The target was a PRC-barrel domain-containing protein from Alphaproteobacteria. The site was a strongly acidic stretch near its N-terminus, together with a small hydrophobic patch formed by residues later in the chain.

Target sequence: MDSIDSEGCDEDWDQDLADDLIGSSLLVGLTYVDPEGALLGRRQVFGIVETVDAEAGIVIRTGDGHAPFTVAPLLDAIEVGEPGLYQLADQDRVVENPDFTALFTVTRPRRN

Starting antibody Fv: VH: QVQLQQPGAELVRPGASVKLSCKASGYTSSLARINWFKQRPDQGLEWIGRILTALSIEHYNQKFKDKAILTVDRSSSTAYMQLSSLTSEDSAVYYCTRTDSSSKLRGALYYWGQGTSVTVSS VL: DVVMTQTPLSLPVSLGDQASISCRSSQTVLDSSGNQYLHWYLQKPGQSPKLLIYKVSNRASGVPDRFSGSGSGTDFTLKISRVEAEDLGVYFCSQYAEVQYTFGGGTKLEIK

Predicted complex (target, then binder):
Amino acid sequence: MDSIDSEGCDEDWDQDLADDLIGSSLLVGLTYVDPEGALLGRRQVFGIVETVDAEAGIVIRTGDGHAPFTVAPLLDAIEVGEPGLYQLADQDRVVENPDFTALFTVTRPRRN
Amino acid sequence: QVQLQQPGAELVRPGASVKLSCKASGYTSSLARINWFKQRPDQGLEWIGRILTALSIEHYNQKFKDKAILTVDRSSSTAYMQLSSLTSEDSAVYYCTRTDSSSKLRGALYYWGQGTSVTVSS
Amino acid sequence: DVVMTQTPLSLPVSLGDQASISCRSSQTVLDSSGNQYLHWYLQKPGQSPKLLIYKVSNRASGVPDRFSGSGSGTDFTLKISRVEAEDLGVYFCSQYAEVQYTFGGGTKLEIK
């Protein structure tokens, strides 16, 4: 059974995970770096996943009245969240038992 | 080796409910999903729904949305399907299946339980 | 709603014959990424279905090379080049799309 894996299709889009994400909570850690890898900053985003698209990315509704936040559609970075309390240091906020978590590194120009 | 254990038979009365079990062994993936199927002798298989076992995220065939409730007991590695308001149309063999998190094998059903034969009799 | 139609409903053969089973979908199986999640199963009496072919033409582990699948769009075929006694049973095609499975009604392969 496990040996039906006859080619390198593992990089295919995981639509089943995409479907499970919609309507679930997602906690994202973002690390911003310059093209040489130097740290520019960090951000944490938490909310309910609205849409998942291989081109448009993962759209997260973060709260009442706020514009949705979009992250890259890197589904390989998505993990089932470990139960527990997560302190979002930059927001003075505690998130309890996120369904999914993800850590992304985003390369940006240093100008800012 | 993945194995899915289902009881062989259930005899139930019309109007009652039944809770079918599917005990998994050999599972190591946090993204494992259990699907449930109905098979009547003169008809093919019908998909009822699936549950992502780690998070209890459910998807249902609309036809079965008011008939079936999927749950999981993670401590015993057992998935359940509760069928309600039973009629003779619910007499069938019910299978559980398990799929791994693999995009290339999407929708391919490798691991099947042996099936539970449900008979609804008056 | 996708409908999968198999023909014939019953296929009597002699051992050693070639067998051909058709599966037609009411809608194209080809998704926007170019994938076709059309699969074939064999169910022997008193047993659960067993996967034979996945994604139109790929044999599952342990499946003899006398089994082959082909087709595209709405029309698909399973062929058995030389039928053996262990091949007898009911064959099903299935399609998976948008978190939905749809099975054909089955084709019974039996001895004349």
């Amino acid at each position: 059974m496990d040996s039906i894996d006859s080619e390198g299709c593992d990089e295919d889009w995981d639509q089943d995970l995409a479907d499970d994400l919609i309507g679930s909570s997602l906690l994202v850690g973002l690390t911003y770096v310059d093209p040489e890898g130097a740290l520019l900053g960090r951000r944490q985003v938490f909310g309910i996943v609205e849409t998942v698209d291989a081109e448009a990315g993962i759209v997260i509704r973060t709260g009442d009245g706020h514009a949705p936040f979009t992250v890259a559609p890197l589904l390989d970075a998505i993990e089932v969240g470990e139960p527990g309390l997560y302190q979002l240091a930059d927001q003075d906020r505690v998130v309890e038992n996120p369904d999914f978590t993800a850590l992304f590194t985003v390369t940006r120009p240093r100008r800012n | 080796q993945v194995q899915l254990q289902q009881p062989g038979a259930e005899l139930v009365r019309p109007g009652a409910s039944v809770k079918l079990s599917c005990k998994a062994s050999g599972y190591t993936s946090s993204l494992a999903r259990i699907n449930w199927f109905k098979q009547r002798p003169d008809q093919g298989l019908e998909w009822i729904g699936r549950i992502l076992t780690a998070l209890s995220i459910e998807h249902y065939n609309q036809k079965f949305k008011d008939k079936a409730i999927l749950t999981v007991d993670r401590s015993s590695s057992t998935a359940y399907m509760q069928l309600s308001s039973l009629t003779s149309e619910d007499s069938a063999v019910y299978y559980c299946t398990r799929t791994d998190s693999s995009s290339k094998l999407r929708g391919a059903l490798y691991y099947w339980g042996q099936g539970t034969s449900v008979t609804v009799s008056s | 709603d996708v409908v999968m139609t198999q023909t014939p409903l019953s296929l009597p053969v002699s051992l050693g014959d070639q067998a051909s089973i058709s599966c037609r979908s009411s809608q194209t199986v080809l998704d926007s990424s170019g994938n076709q999640y059309l699969h074939w199963y064999l169910q022997k009496p008193g047993q659960s279905p067993k996967l034979l072919i996945y994604k139109v033409s790929n044999r599952a582990s342990g499946v003899p090379d006398r089994f082959s699948g082909s087709g595209s769009g709405t029309d698909f075929t399973l062929k058995i080049s030389r039928v053996e006694a262990e091949d007898l049973g009911v064959y099903f095609c299935s399609q998976y799309a948008e978190v939905q499975y749809t099975f054909g009604g089955g084709t019974k392969l039996e001895i004349k």

All structures and binding changes here were computed, and none was measured in the lab. H: and L: mark the binder's heavy and light chains, and residues without a prefix belong to the target. Numbering is sequential along each chain.

In the starting model, H:Arg33, H:Arg50, H:His59 and L:Tyr96 gathered around Asp16, Asp19 and Asp20. Aliphatic side chains from CDR-H2 covered Val80 and Phe100, while CDR-H3 ran along the segment from Met1 to Gln15.

## Variant 1: H:Ser30→Arg

Adding H:Ser30→Arg made predicted binding tighter. In CDR-H1, the serine had only grazed Val80. The arginine lay against that valine and hydrogen-bonded to the Gly81 backbone, so its long stem and polar tip probably both helped. Elsewhere, H:Ser103 gained a hydrogen bond to Asp10. This became the running best.

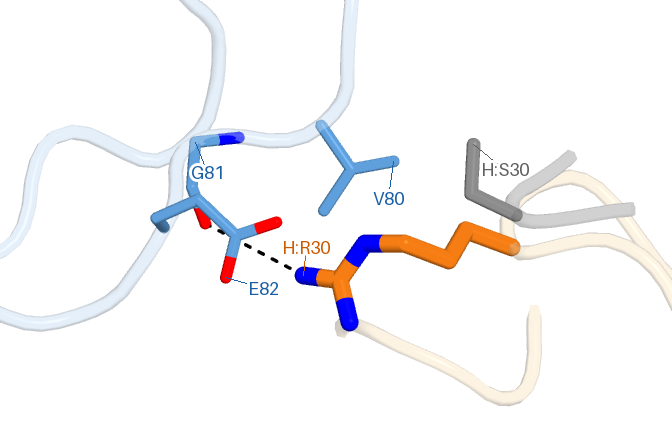
H:Ser30→Arg beside Val80, Gly81 and Glu82, with the old side chain in gray, the new one in orange and target residues in blue. Only one of the repeated predictions is pictured each time, with dashes for its possible hydrogen bonds; a bond that most other predictions lack is treated as absent in the text.

## Variant 2: H:Ser101→Ala

With H:Ser101→Ala, the modelled association seemed to hold. This CDR-H3 serine had hydrogen-bonded to Asp14, which alanine, lacking the hydroxyl, only brushed. The bond from H:Ser103 to Asp10 went too. Neither appeared to matter much, perhaps because water can replace such bonds at little cost. The swap was not kept.

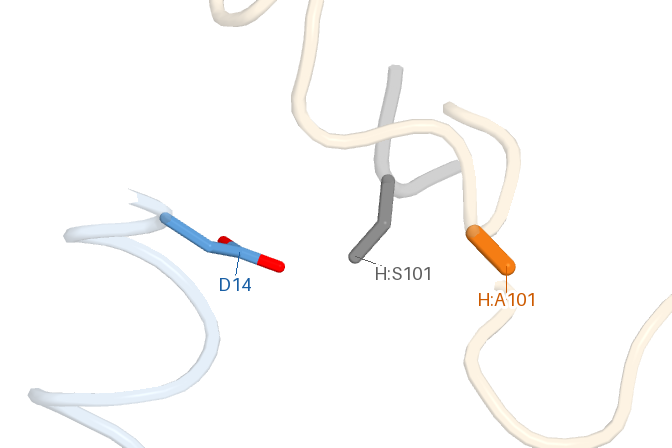
H:Ser101→Ala next to Asp14.

## Variant 3: H:Leu52→Lys

Given H:Leu52→Lys, the binder was predicted to bind far worse. The CDR-H2 leucine had rested against Asp20, and with lysine there was no reliable placement on the target. A positive charge beside an aspartate sounds attractive, but H:Arg33 and H:Arg50 already paired with Asp20. Lysine may have crowded those charges while removing useful hydrophobic bulk. Leucine stayed.

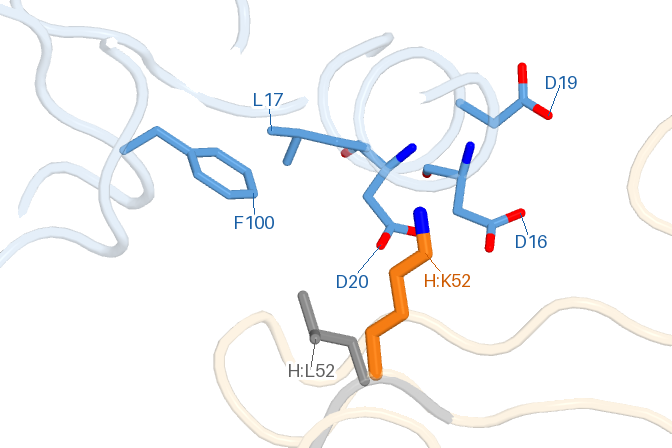
H:Leu52→Lys laid onto the earlier design's pose, with Asp16, Leu17, Asp19, Asp20 and Phe100.

## Variant 4: H:Leu55→Phe/H:Arg106→Gln

For H:Leu55→Phe/H:Arg106→Gln, computed binding showed a large loss relative to the running best. H:Leu55 in CDR-H2 had fitted against Val80, Asp99 and Phe100. H:Arg106 in CDR-H3 had a salt bridge to Asp14 and a hydrogen bond to the Trp13 backbone. The variant's pose was too uncertain to read. A poorly fitting ring, the lost charge or both could have been responsible, and neither swap was kept.

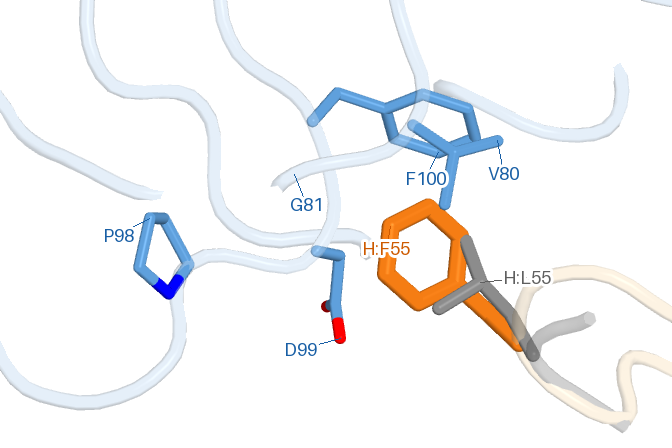
H:Leu55→Phe laid onto the earlier design's pose, with Val80, Gly81, Pro98, Asp99 and Phe100.

## Variant 5: H:Arg50→Tyr/H:Leu55→Ile

The predicted grip of the H:Arg50→Tyr/H:Leu55→Ile variant loosened sharply. H:Arg50 in CDR-H2 had formed salt bridges with Asp16 and Asp20 and hydrogen-bonded to the Asp16 backbone. The binder now docked differently, with the tyrosine bonded to Asp99 and the isoleucine retaining only Phe100 of the leucine's partners. Losing a charge amid the aspartates was a plausible cause, though the effects could not be separated. Both swaps were dropped.

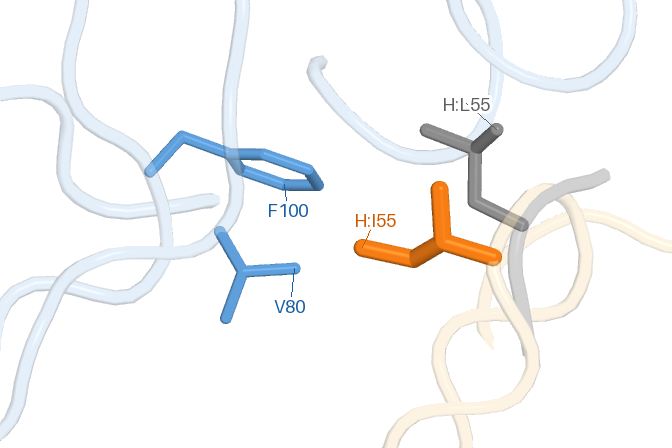
H:Leu55→Ile near Val80 and Phe100, with the old binder laid onto the new pose.

## Variant 6: H:Arg33→Tyr

Adding H:Arg33→Tyr made expected binding much weaker. This CDR-H1 arginine had lain along Asp16 and formed a salt bridge with Asp20, and the tyrosine version found no convincing pose. Tyrosine can donate a hydrogen bond, but its neutral, rigid ring was probably a poor substitute for a guanidinium group among carboxylates. Arginine stayed.

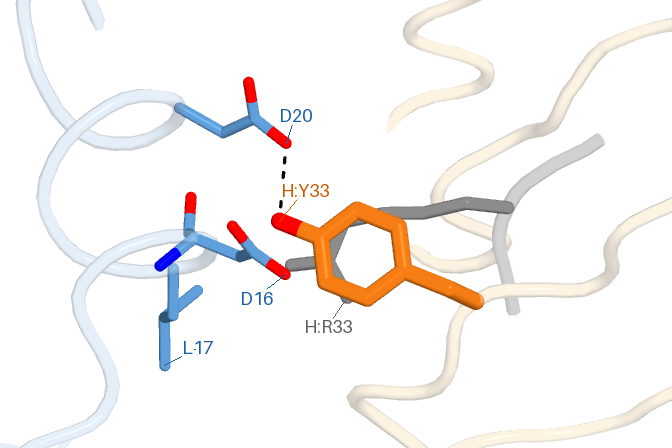
H:Arg33→Tyr with Asp16, Leu17 and Asp20.

## Variant 7: H:Leu31→Ile/L:Tyr37→Val

With H:Leu31→Ile/L:Tyr37→Val, the modelled association deteriorated badly. H:Leu31 in CDR-H1 had made only glancing contact with Leu17 and Val80, while L:Tyr37 in CDR-L1 had hydrogen-bonded to Asp12. No dependable complex emerged. Valine could not supply that bond, and isoleucine's branching near the backbone might have disturbed its loop, but neither swap could be singled out. The running best stood.

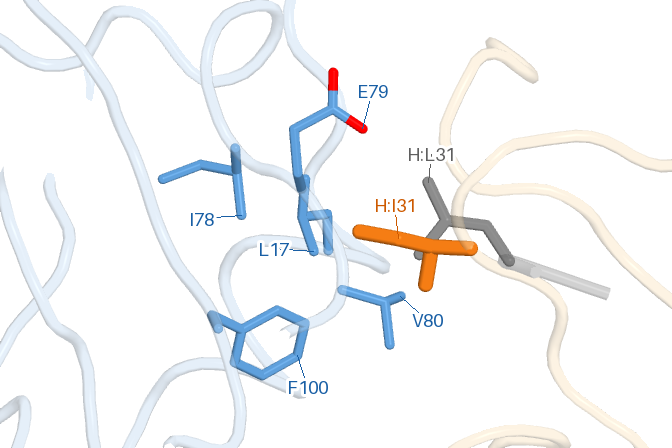
H:Leu31→Ile with Leu17, Ile78, Glu79, Val80 and Phe100.

## Variant 8: H:Ser102→Leu/H:Arg106→Leu

Given H:Ser102→Leu/H:Arg106→Leu, the binder was expected to bind far worse. H:Ser102 had no lasting target contact, whereas H:Arg106 had engaged Asp14 and the Trp13 backbone. The binder's placement again became uncertain. Making CDR-H3 greasier and less positive probably suited this acidic loop poorly, although, as in variant 4, the arginine was not changed alone. Both swaps were discarded.

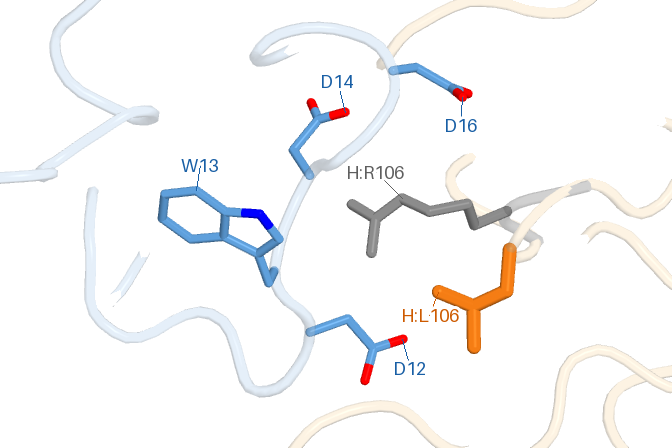
H:Arg106→Leu laid onto the earlier design's pose, with Asp12, Trp13, Asp14 and Asp16.

## Variant 9: H:Arg106→Lys/L:Val99→His

For H:Arg106→Lys/L:Val99→His, computed binding showed a gain over the running best. Lysine preserved the positive charge but moved from the arginine's partners, Trp13 and Asp14, to lie against Asp12 and hydrogen-bond to its backbone. In CDR-L3, valine had simply leaned on Asp19, whereas histidine both contacted and hydrogen-bonded to Gln15 and Asp19.

The pose shifted as well. H:Arg50 traded its Asp20 salt bridge for one with Asp19 and released the Asp16 backbone. H:Leu52 reached Phe100, L:Tyr96 reached Gln15, and H:Ser103 lost its bond to Asp10. The credit belonged to the pair, and both swaps went into the new running best.

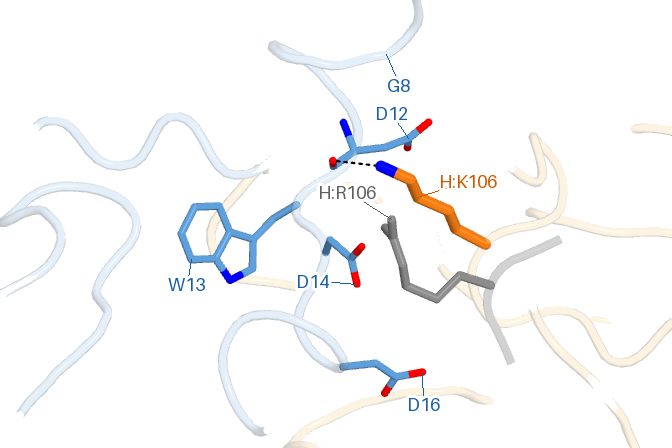
H:Arg106→Lys with Gly8, Asp12, Trp13, Asp14 and Asp16.

## Variant 10: H:His59→Thr

The predicted grip of the H:His59→Thr variant loosened greatly. The CDR-H2 histidine had sat against Asp19 and hydrogen-bonded to Asp20. With threonine, the model could not settle on a pose. Threonine is also polar, but was probably too short to do both jobs. Histidine stayed.

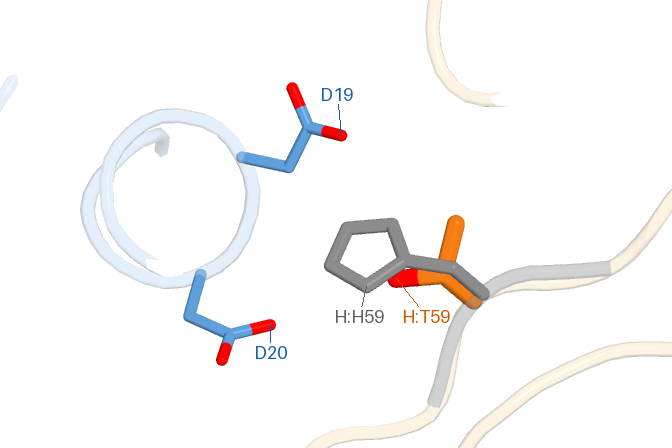
H:His59→Thr beside Asp19 and Asp20.

## Variant 11: H:His59→Tyr

Adding H:His59→Tyr made modelled binding much weaker. Tyrosine kept a hydrogen bond to Asp20 and added bonds to the backbone of Asp19 and Asp20, but the pose moved. H:Lys106 gained a bond to the Trp13 backbone, while H:Arg33 lost its contact with Asp16, H:Arg50 its salt bridge to Asp19, and H:Leu52 its contact with Phe100.

The longer side chain seemed to make its own bonds at its neighbours' expense. Taken with threonine, this suggested that histidine's size mattered, and it was retained.

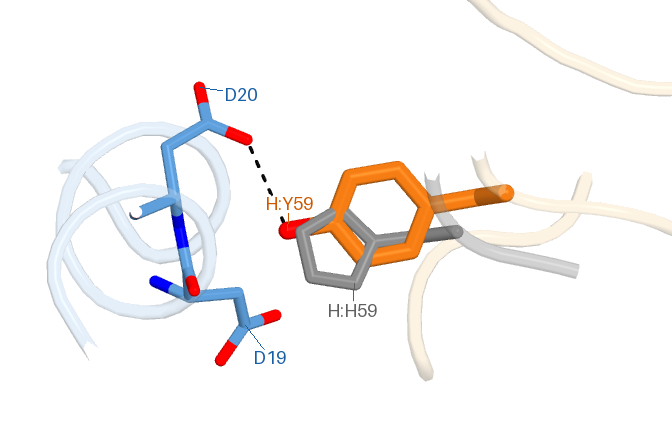
H:His59→Tyr beside Asp19 and Asp20.

## Variant 12: H:Arg33→Lys

With H:Arg33→Lys, the predicted association deteriorated severely. Arginine had contacted Asp16 and paired with Asp20, but lysine gave no trustworthy pose despite carrying the same charge. Since tyrosine had also fared badly, this position probably needed arginine's combination of charge, reach and a flat group able to donate several hydrogen bonds. The swap was rejected.

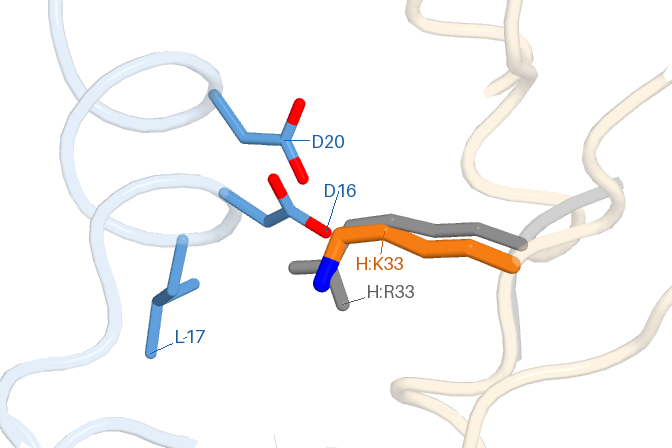
H:Arg33→Lys with Asp16, Leu17 and Asp20.

## Variant 13: L:His99→Ile

Given L:His99→Ile, the binder was predicted to bind far worse. Isoleucine merely rested on Asp19, as the original valine had, without histidine's hydrogen bonds to Gln15 and Asp19. The pose shifted and several changes from variant 9 reversed: H:Arg50 returned to Asp20 and the Asp16 backbone, H:Leu52 left Phe100, and L:Tyr96 left Gln15.

Because H:Lys106 was still present, this pointed to histidine as an important part of the earlier gain, without showing what lysine contributed. Histidine stayed.

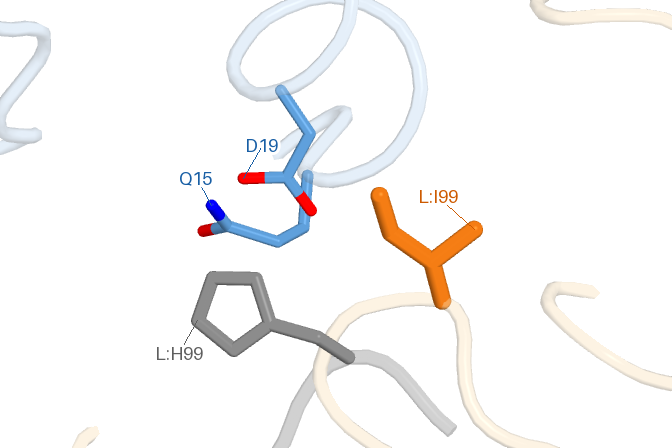
L:His99→Ile next to Gln15 and Asp19.

## Variant 14: L:Tyr101→Arg

For L:Tyr101→Arg, computed binding showed a gain over the running best. The CDR-L3 tyrosine had scarcely reached Asp16, and arginine formed a salt bridge with it. Unlike the lysine in variant 3, this charge replaced a residue that did little at the interface, which may explain why it paid off. This became the running best.

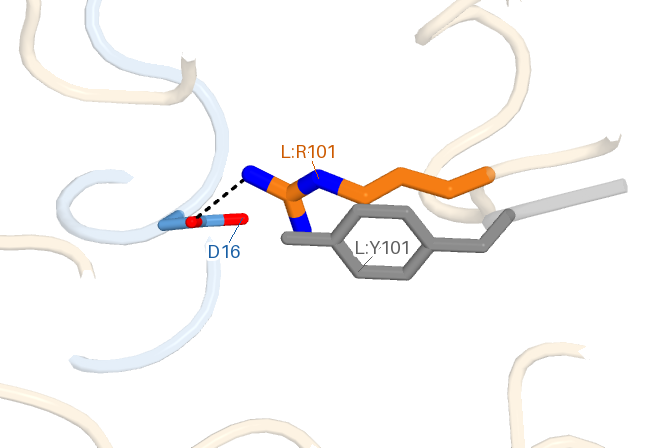
L:Tyr101→Arg next to Asp16.

## Variant 15: H:Leu55→Val

The modelled grip of the H:Leu55→Val variant loosened. Leucine had fitted against Val80, Asp99 and Phe100, but the shorter valine only skimmed Val80 and Asp99 and missed Phe100. H:Arg50 regained its links to Asp20 and the Asp16 backbone, evidently without making up the difference. The patch seemed to favor leucine's reach and shape, consistent with the paired phenylalanine and isoleucine swaps. Leucine was kept.

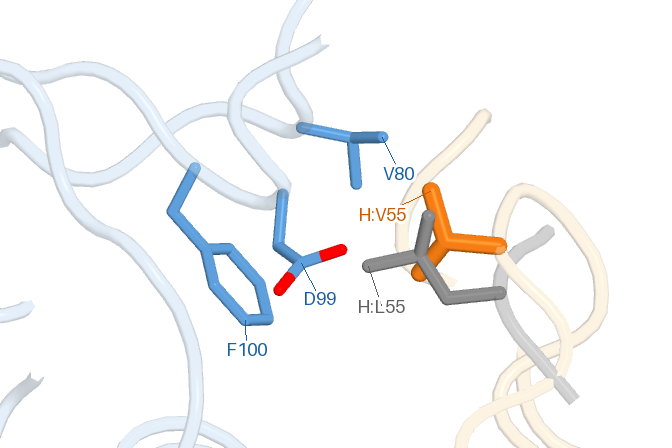
H:Leu55→Val with Val80, Asp99 and Phe100.

## Variant 16: H:Tyr111→Asn

Adding H:Tyr111→Asn left expected binding about the same. Neither residue held a steady contact with the target from this position at the end of CDR-H3, which probably explained why losing the ring mattered so little. The running best was unchanged.

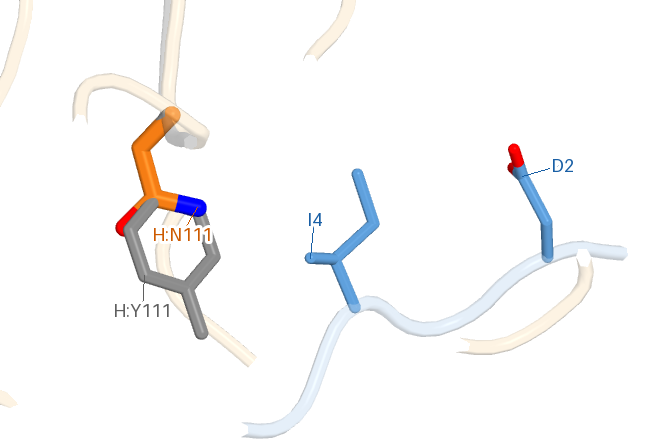
H:Tyr111→Asn with Asp2 and Ile4.

## Variant 17: H:Tyr110→Asp

With H:Tyr110→Asp, the predicted association seemed to hold. The CDR-H3 tyrosine had only brushed Ile4, and aspartate made no persistent contact. H:Arg50 picked up Asp20 and the Asp16 backbone, while L:Tyr37 lost its contact with Asp12. The negative charge was probably tolerated because it sat clear of the acidic surface. The swap was not carried forward.

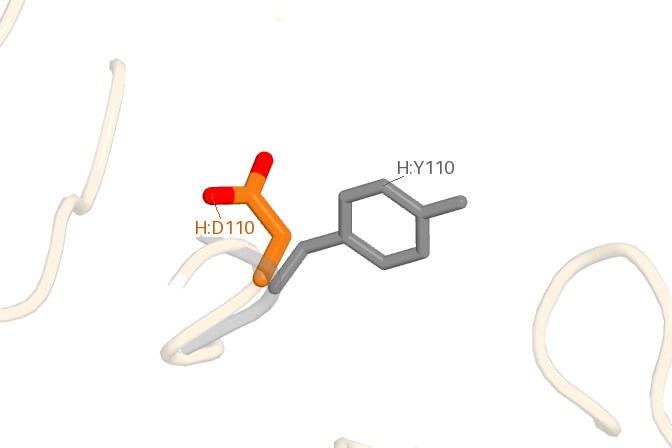
H:Tyr110→Asp with the old binder laid onto the new pose and no target residue close enough to be drawn.

## The overall best

Variant 14 was the best design, carrying H:Ser30→Arg/H:Arg106→Lys/L:Val99→His/L:Tyr101→Arg. It was predicted to bind far better than the start, with a confidently modelled interface. In that model, H:Arg30 also formed a salt bridge with Glu82, H:Lys106 lay against Asp14 and paired with Asp76, and L:Lys55 paired with Asp12.

Final sequence: VH: QVQLQQPGAELVRPGASVKLSCKASGYTSRLARINWFKQRPDQGLEWIGRILTALSIEHYNQKFKDKAILTVDRSSSTAYMQLSSLTSEDSAVYYCTRTDSSSKLKGALYYWGQGTSVTVSS VL: DVVMTQTPLSLPVSLGDQASISCRSSQTVLDSSGNQYLHWYLQKPGQSPKLLIYKVSNRASGVPDRFSGSGSGTDFTLKISRVEAEDLGVYFCSQYAEHQRTFGGGTKLEIK

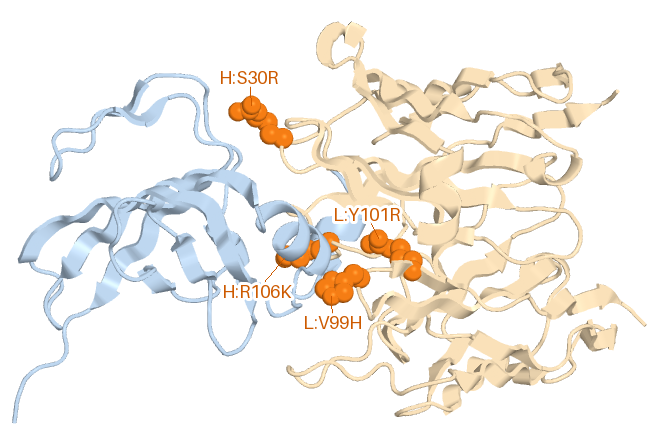
The whole final complex, with the target in pale blue, the binder in pale orange and side chains that differ from the start as orange spheres.

## What this target wants

The predictions favored arginines and hydrogen-bonding rings around Asp16, Asp19 and Asp20. H:Arg33, H:Arg50 and L:Arg101 supplied the salt bridges, while H:His59, L:His99 and L:Tyr96 supplied hydrogen bonds, with L:His99 also reaching Gln15. Beside this cluster, they favored H:Leu52 and H:Leu55 against Phe100 and its neighbours, and H:Arg30 reaching over Val80 to Gly81 and Glu82. They also leaned toward keeping H:Arg50, L:Tyr37 and a positive residue at H:106, though these were only changed in pairs.

The swaps to avoid, by these predictions, were even a conservative replacement of H:Arg33, a shorter or longer residue for H:His59, an aliphatic one for L:His99, a shorter one for H:Leu55, and lysine for H:Leu52. H:Ser101, H:Tyr110 and H:Tyr111 each tolerated the swap tried. Added positive charge improved predicted binding where it turned a marginal contact into a firm one and left the existing packing intact.